The binder covers a mostly helical surface of a YciI family protein from Burkholderiaceae, where aromatic and aliphatic side chains lie beside an exposed glutamate.

Target: MEKKYFIFRGIDYAGSKWMREQLLPEHRIYVRKSGAVKMVHGGPLYDEAEEAIGSCLILEADSSADVGKWLSAEPFFHAGLFAITSVDCWGWTYGR

Starting binder: SNMTPEEEREDALRRLKKFYNYRVFALKEAIKEKLEAKGATAKEIEKEQEKAEKGLKKAYKKIREKVKKGLALKAAQKLIVKAAKALYQ

Modelled complex:
């Protein structure tokens, strides 16, 4: 089956810097694991003051259902860090 | 914020529960990892995970009541982390 790509975007609740920092080591371990979902790119989103305010991940998977299951166990998502989240099926046209 | 004080309280309680659920999961995984390194059986691991989960649930219920009485969400989250650390030992 041909692999698909998905873009995850999550925006933290205001004032959640402590929570993000506290969860970051667990997040880093989780996103590096091999499995049905692979994080091919990822990193924080920054505001104009260069403070982390969210996450953006590019995920390789067979389906959006696999992405949803993977996100439900991902430490930031699981712990309730994000106020707003989205997942879009994404075409990786450039930079491959 | 557009929320009333009651809506803010309800939002804090919902977010606290979500954070607590993750802390239970993370505590049980940490216990599993530690005991596997010591050669513990699956049954021994489950027993210690259940003991720790009960302890954290008891702490969560007390912290939840404090949030109902005005404790800030961040302070409550820090108390859950402290309780989980104590139970891991």
């Amino acid at each position: 089956m041909e692999k698909k790509y998905f873009i995850f975007r999550g925006i933290d609740y205001a004032g959640s810097k402590w929570m993000r920092e506290q969860l970051l080591p667990e997040h880093r371990i989780y996103v590096r694991k091999s499995g049905a979902v692979k994080m091919v790119h990822g990193g924080p989103l920054y505001d104009e003051a260069e403070e982390a305010i969210g996450s953006c991940l590019i995920l390789e998977a067979d389906s959006s259902a696999d992405v949803g299951k993977w996100l439900s166990a991902e430490p930031f998502f699981h712990a309730g860090l994000f106020a707003i989240t989205s997942v879009d099926c994404w075409g990786w046209t450039y930079g491959r | 914020s557009n929320m009333t004080p009651e809506e803010e309280r309800e939002d804090a309680l919902r977010r606290l529960k979500k954070f607590y659920n993750y802390r239970v999961f993370a505590l049980k995984e940490a216990i599993k990892e530690k005991l596997e390194a010591k050669g513990a059986t699956a049954k021994e691991i489950e027993k210690e995970q259940e003991k720790a989960e009960k302890g954290l649930k008891k702490a969560y219920k007390k912290i939840r009541e404090k949030v109902k009485k005005g404790l800030a969400l961040k302070a409550a989250q820090k108390l859950i982390v402290k309780a989980a650390k104590a139970l891991y030992q």

Helix 1 of the binder runs across target Y13, W18, M19, L23, E26, P75 and H78 to G80, while helix 3 rests against target W18. All structures and effects described here come from computation, not from measurement. Each candidate is compared with the parent, the best design so far, which is initially the starting binder.

## Candidate 1: R23->N

R23->N in binder helix 1 is predicted to weaken binding greatly. The parent's arginine forms a salt bridge with target E26, whereas the candidate has no reliable pose. Asparagine is shorter and neutral, so lost reach and charge are plausible causes.

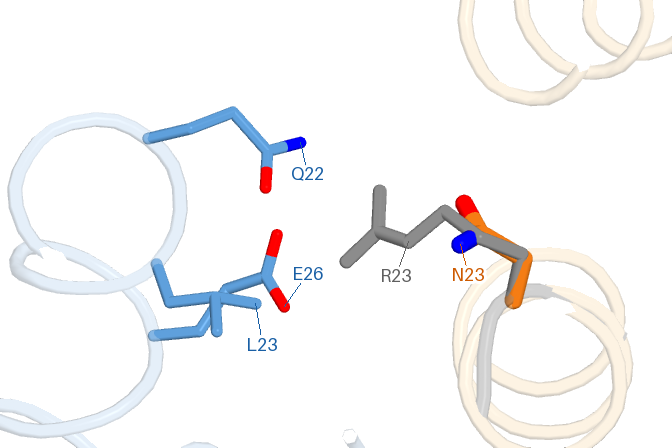
R23->N overlaid on the parent's pose near target Q22, L23 and E26, with the old side chain gray, the new one orange and target residues blue. These views use one predicted model apiece and draw its polar contacts as dashes; a bond that most other predictions lack is treated as absent in the text.

## Candidate 2: R15->I

Predicted binding falls sharply with R15->I, also in helix 1. Arginine lies against target Y13, but with isoleucine the binder cannot be placed confidently. A short, branched hydrocarbon may be a poor replacement for a flexible, charged chain beside this ring.

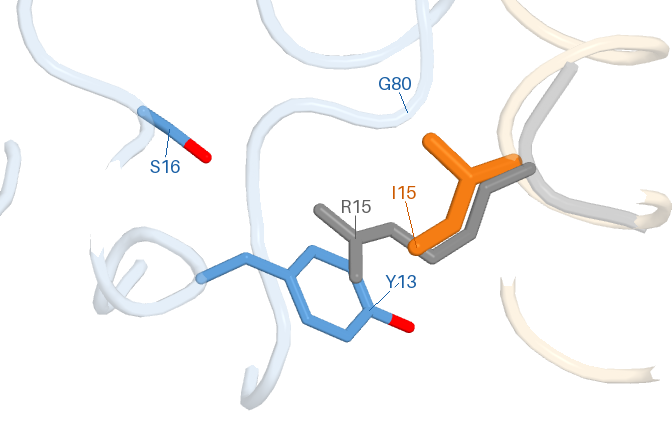
R15->I near target Y13, S16 and G80.

## Candidate 3: R15->Y

R15->Y is expected to weaken binding severely. Tyrosine could in principle stack on target Y13 in place of arginine, yet no dependable pose emerges, suggesting that bulk alone is insufficient.

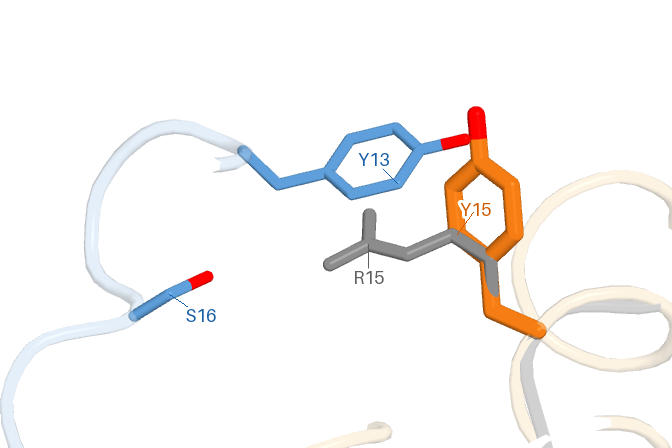
R15->Y overlaid on the parent's pose near target Y13 and S16.

## Candidate 4: R23->S

With R23->S, modelled binding is far weaker. The binder's placement becomes uncertain, probably because the small serine cannot replace the salt bridge to target E26.

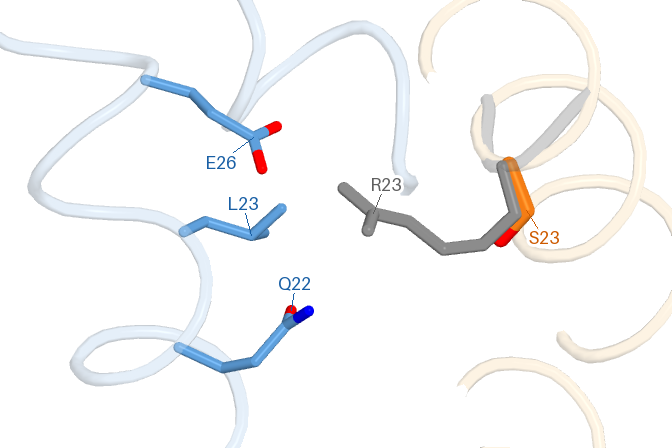
R23->S overlaid on the parent's pose near target Q22, L23 and E26.

## Candidate 5: A26->L

A26->L in helix 1 is predicted to weaken binding considerably. Binder A26 only grazes target E26, and the leucine version has no trustworthy pose. The larger, nonpolar group may crowd the glutamate and its partners.

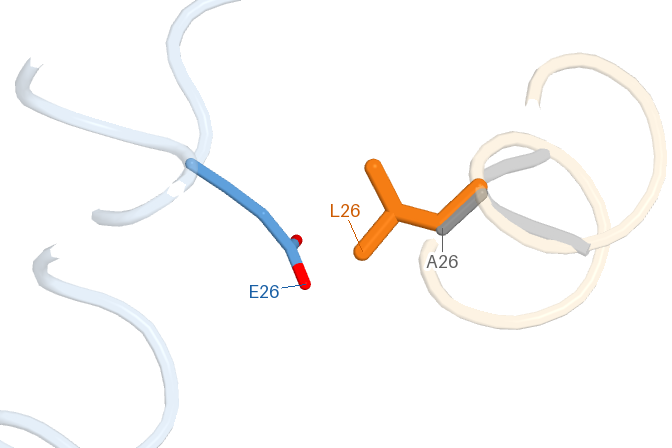
A26->L overlaid on the parent's pose near target E26.

## Candidate 6: R23->Q

A large loss of predicted binding follows R23->Q, again without a reliable pose. Glutamine offers more reach than asparagine or serine but is equally uncharged, which points to the ionic pairing with target E26 as arginine's likely contribution.

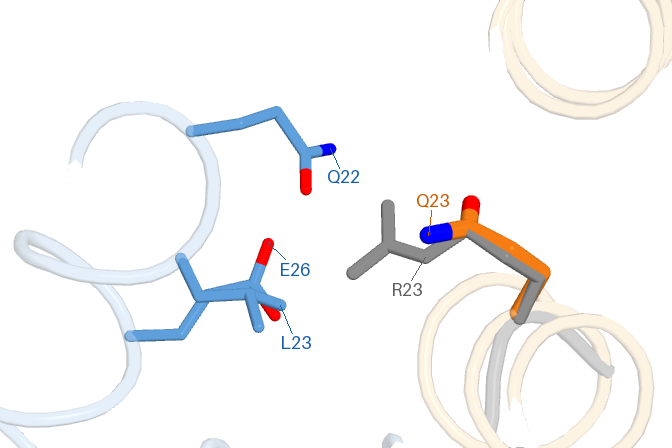
R23->Q overlaid on the parent's pose near target Q22, L23 and E26.

## Candidate 7: Y22->S

Y22->S is predicted to weaken binding drastically. This helix 1 tyrosine nestles against target L23, E26, P75, H78 and A79 and hydrogen-bonds to E26. Serine keeps a hydroxyl but presumably leaves the ring's space empty, and the pose becomes uncertain.

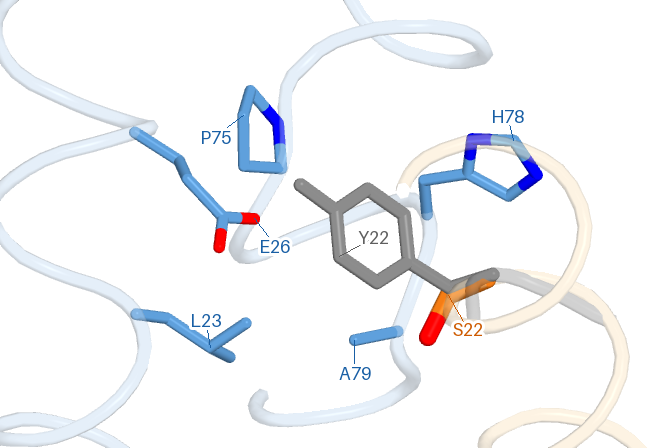
Y22->S overlaid on the parent's pose near target L23, E26, P75, H78 and A79.

## Candidate 8: N21->T

Binding is computed to be much weaker with N21->T in helix 1. The asparagine only brushes target H78, so the contacts do not explain why the candidate lacks a dependable pose.

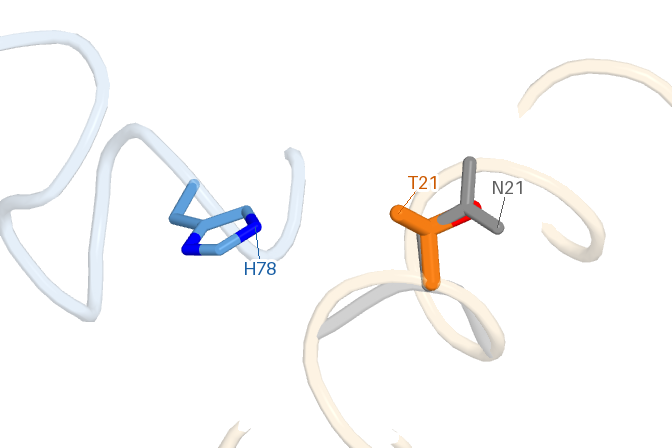
N21->T overlaid on the parent's pose near target H78.

## Candidate 9: K18->F

K18->F in helix 1 is expected to weaken binding greatly. The lysine lies over target G80, and phenylalanine yields no credible placement. A rigid, nonpolar ring may be ill suited to the exposed backbone there.

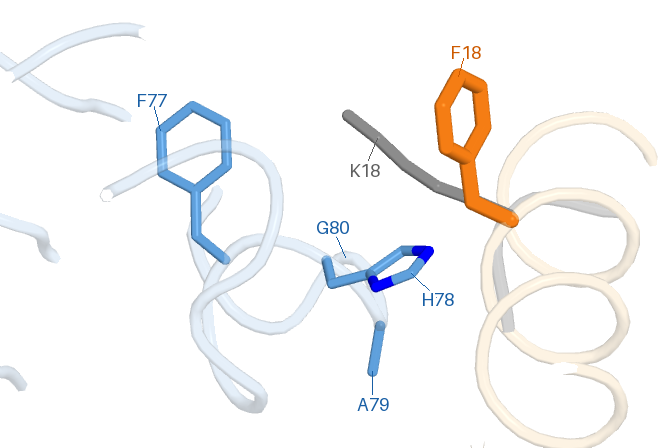
K18->F overlaid on the parent's pose near target F77, H78, A79 and G80.

## Candidate 10: R15->L

R15->L leaves predicted binding far weaker. Leucine still contacts target Y13, as arginine does, and binder V81 gains a contact with target Q22. These contacts do not account for the loss, although every substitution at position 15 so far removes a positive charge. The starting binder remains the parent.

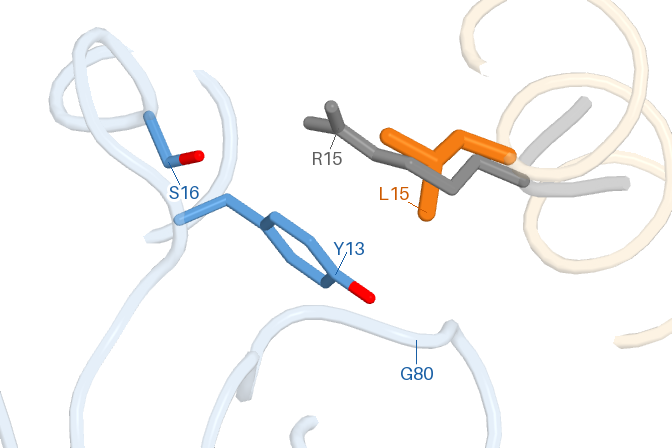
R15->L near target Y13, S16 and G80.

## Candidate 11: Q77->V

Q77->V in binder helix 3 is predicted to strengthen binding. Both side chains touch target W18, but nonpolar valine probably suits the indole ring better than an amide does. The surroundings also shift: binder L73 now meets W18, and binder R15 hydrogen-bonds to target S16. Binder K78 leaves W18, and binder F19 leaves both W18 and target M19. This candidate becomes the parent.

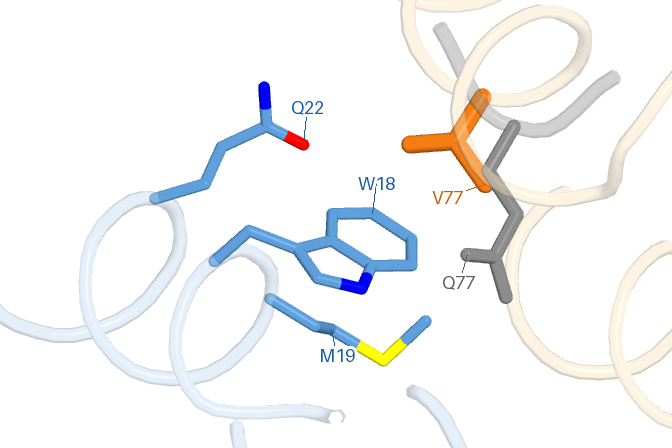
Q77->V near target W18, M19 and Q22.

## Candidate 12: K74->E

K74->E in helix 3 is predicted to leave binding essentially unchanged. Lysine and glutamate both rest against target W18, suggesting that the contact relies on their hydrocarbon stems more than their charge. The parent keeps K74.

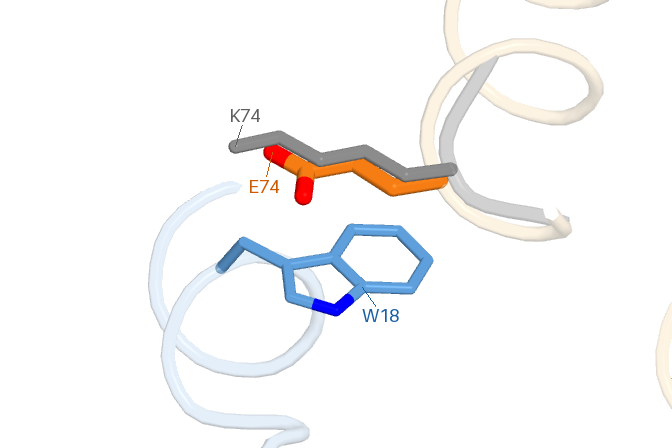
K74->E near target W18.

## Candidate 13: Y22->H

Modelled binding holds about steady with Y22->H. Histidine retains the hydrogen bond to target E26 and the packing against P75, H78 and A79. It gives up target L23 but hydrogen-bonds to H78, while binder K18 gains contact with A79. A smaller polar ring apparently serves about as well as tyrosine, which stays in the parent.

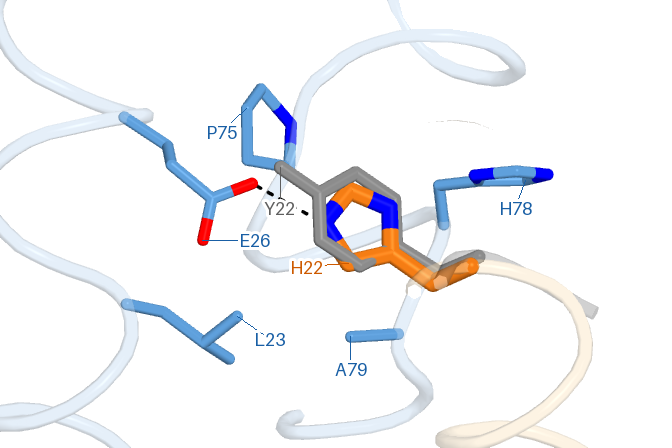
Y22->H near target L23, E26, P75, H78 and A79.

## Candidate 14: R15->D

R15->D is predicted to weaken binding sharply. In this parent, arginine both lies against target Y13 and hydrogen-bonds to target S16. Aspartate, short and oppositely charged, is unlikely to fill either role, and no reliable pose results.

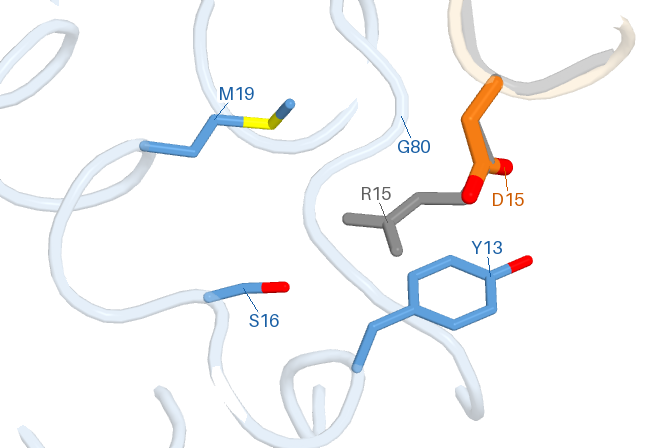
R15->D overlaid on the parent's pose near target Y13, S16, M19 and G80.

## Candidate 15: F19->Y

Binding is predicted to strengthen with F19->Y in helix 1. The parent's phenylalanine contacts target L23, whereas tyrosine lies against target M19 and A79 and hydrogen-bonds to target Q22. Binder R23 also gains a hydrogen bond to Q22. The added hydroxyl seems to anchor the ring to a polar partner while preserving nonpolar packing. This candidate becomes the parent, carrying both V77 and Y19.

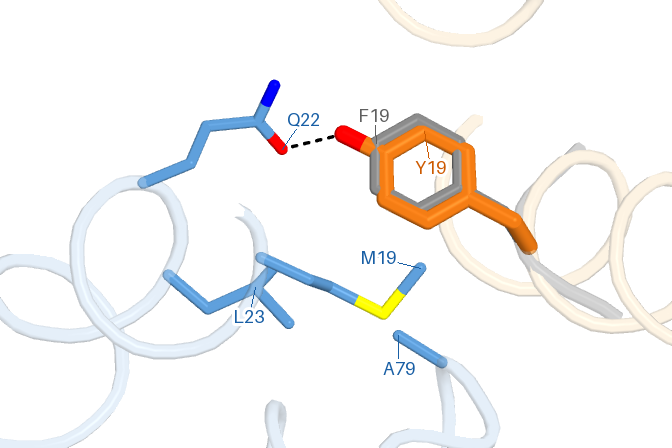
F19->Y near target M19, Q22, L23 and A79.

## Candidate 16: V81->N

V81->N in helix 3 makes little difference to expected binding. Valine scarcely reaches target Q22, whereas asparagine hydrogen-bonds to it. However, binder R23 loses its own bond to Q22 and binder Y19 loses contact with target M19, so the changes may cancel. The parent retains V81.

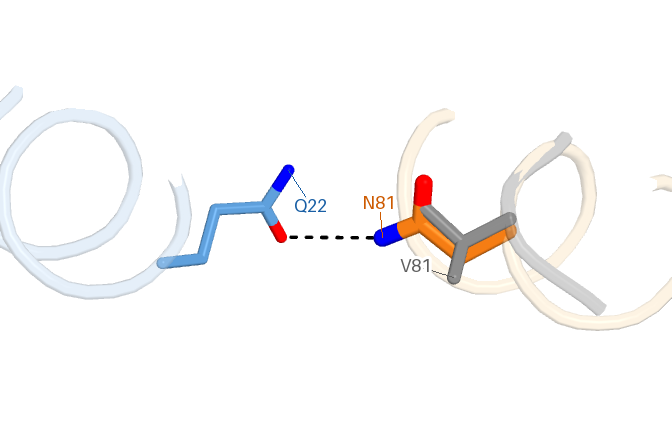
V81->N near target Q22.

## Candidate 17: Y22->K

Y22->K is computed to weaken binding greatly. Lysine might pair with target E26, but it lacks the flat surface that tyrosine presents to target P75, H78 and A79, and the pose is uncertain. Together with the serine and histidine results, this suggests a need for a ring.

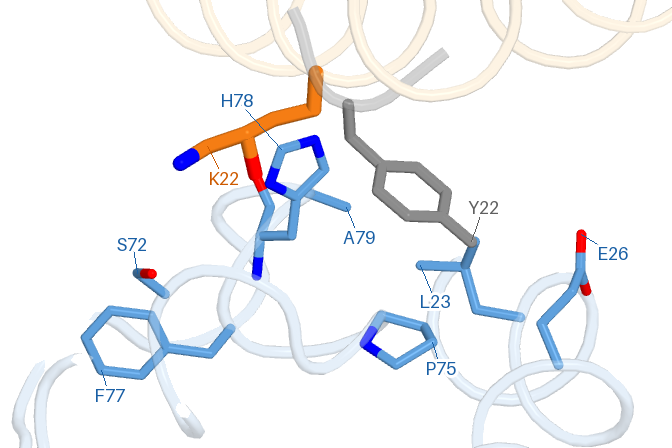
Y22->K overlaid on the parent's pose near target L23, E26, S72, P75, F77, H78 and A79.

## Candidate 18: K18->R

Predicted binding is about the same with K18->R. Arginine preserves lysine's contact with target G80 and adds a hydrogen bond to the backbone of target F77, without evident benefit. Either long, basic side chain seems to fit where phenylalanine does not. K18 stays in the parent.

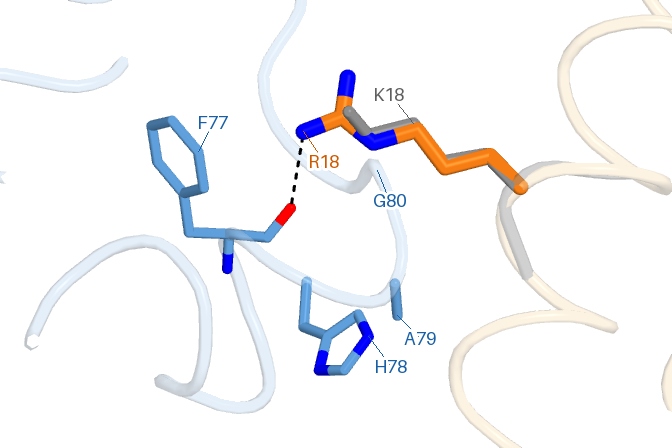
K18->R near target F77, H78, A79 and G80.

## Candidate 19: R15->Y

On the current parent, R15->Y is predicted to weaken binding severely, as it does on the starting binder. Arginine's contacts with target Y13 and S16 give way to an uncertain pose, so V77 and Y19 apparently cannot compensate for its removal.

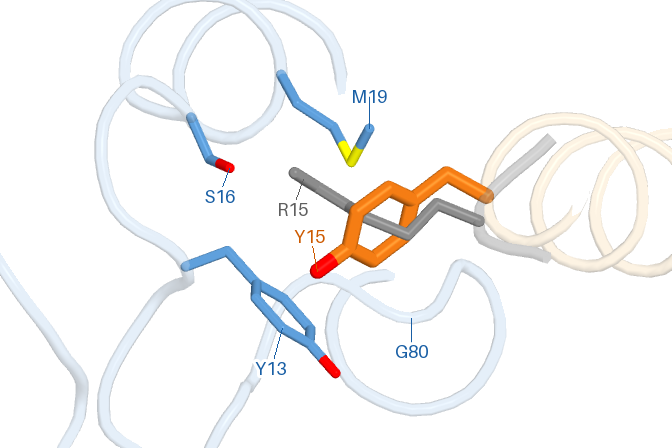
R15->Y overlaid on the parent's pose near target Y13, S16, M19 and G80.

## The final design and the target's preferences

The best design is candidate 15, which combines Q77->V and F19->Y. It has a confidently modelled interface and is predicted to bind far more strongly than the starting binder.

Final binder: SNMTPEEEREDALRRLKKYYNYRVFALKEAIKEKLEAKGATAKEIEKEQEKAEKGLKKAYKKIREKVKKGLALKAAVKLIVKAAKALYQ

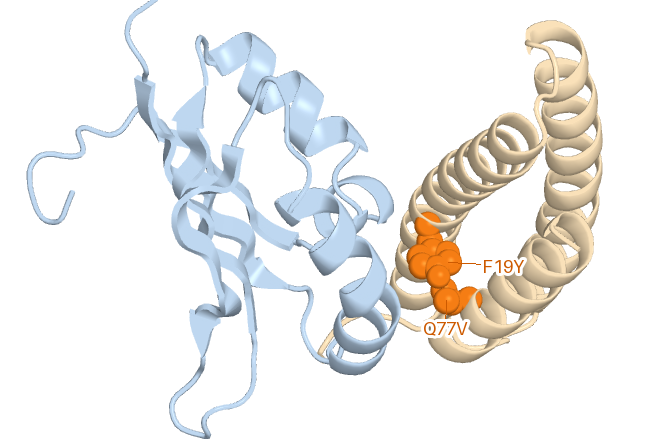
The whole final complex, with the target pale blue, the binder pale orange and side chains that differ from the start as orange spheres.

Along binder helix 1, the predictions favor arginine at position 15 beside target Y13 and S16, and arginine at 23 to pair with target E26. Position 22 favors a hydrogen-bonding ring, tyrosine or histidine, against target E26, P75, H78 and A79. Tyrosine at 19 combines packing with a bond to target Q22, and lysine or arginine suits position 18 over target G80. Binder R14 and F25 contact target Y13 and H78, respectively, but remain untested.

On helix 3, the predictions favor nonpolar valine at 77, which joins binder L73 and K74 against target W18. Position 74 tolerates either charge, and an added hydrogen bond from position 81 brings no evident gain.

The changes to avoid, on these predictions, are replacing binder R15 or R23 with residues lacking positive charge, removing the ring at 22, and placing phenylalanine at 18. Leucine at 26 and threonine at 21 are also disfavored, even though the original residues make only marginal contact with the target.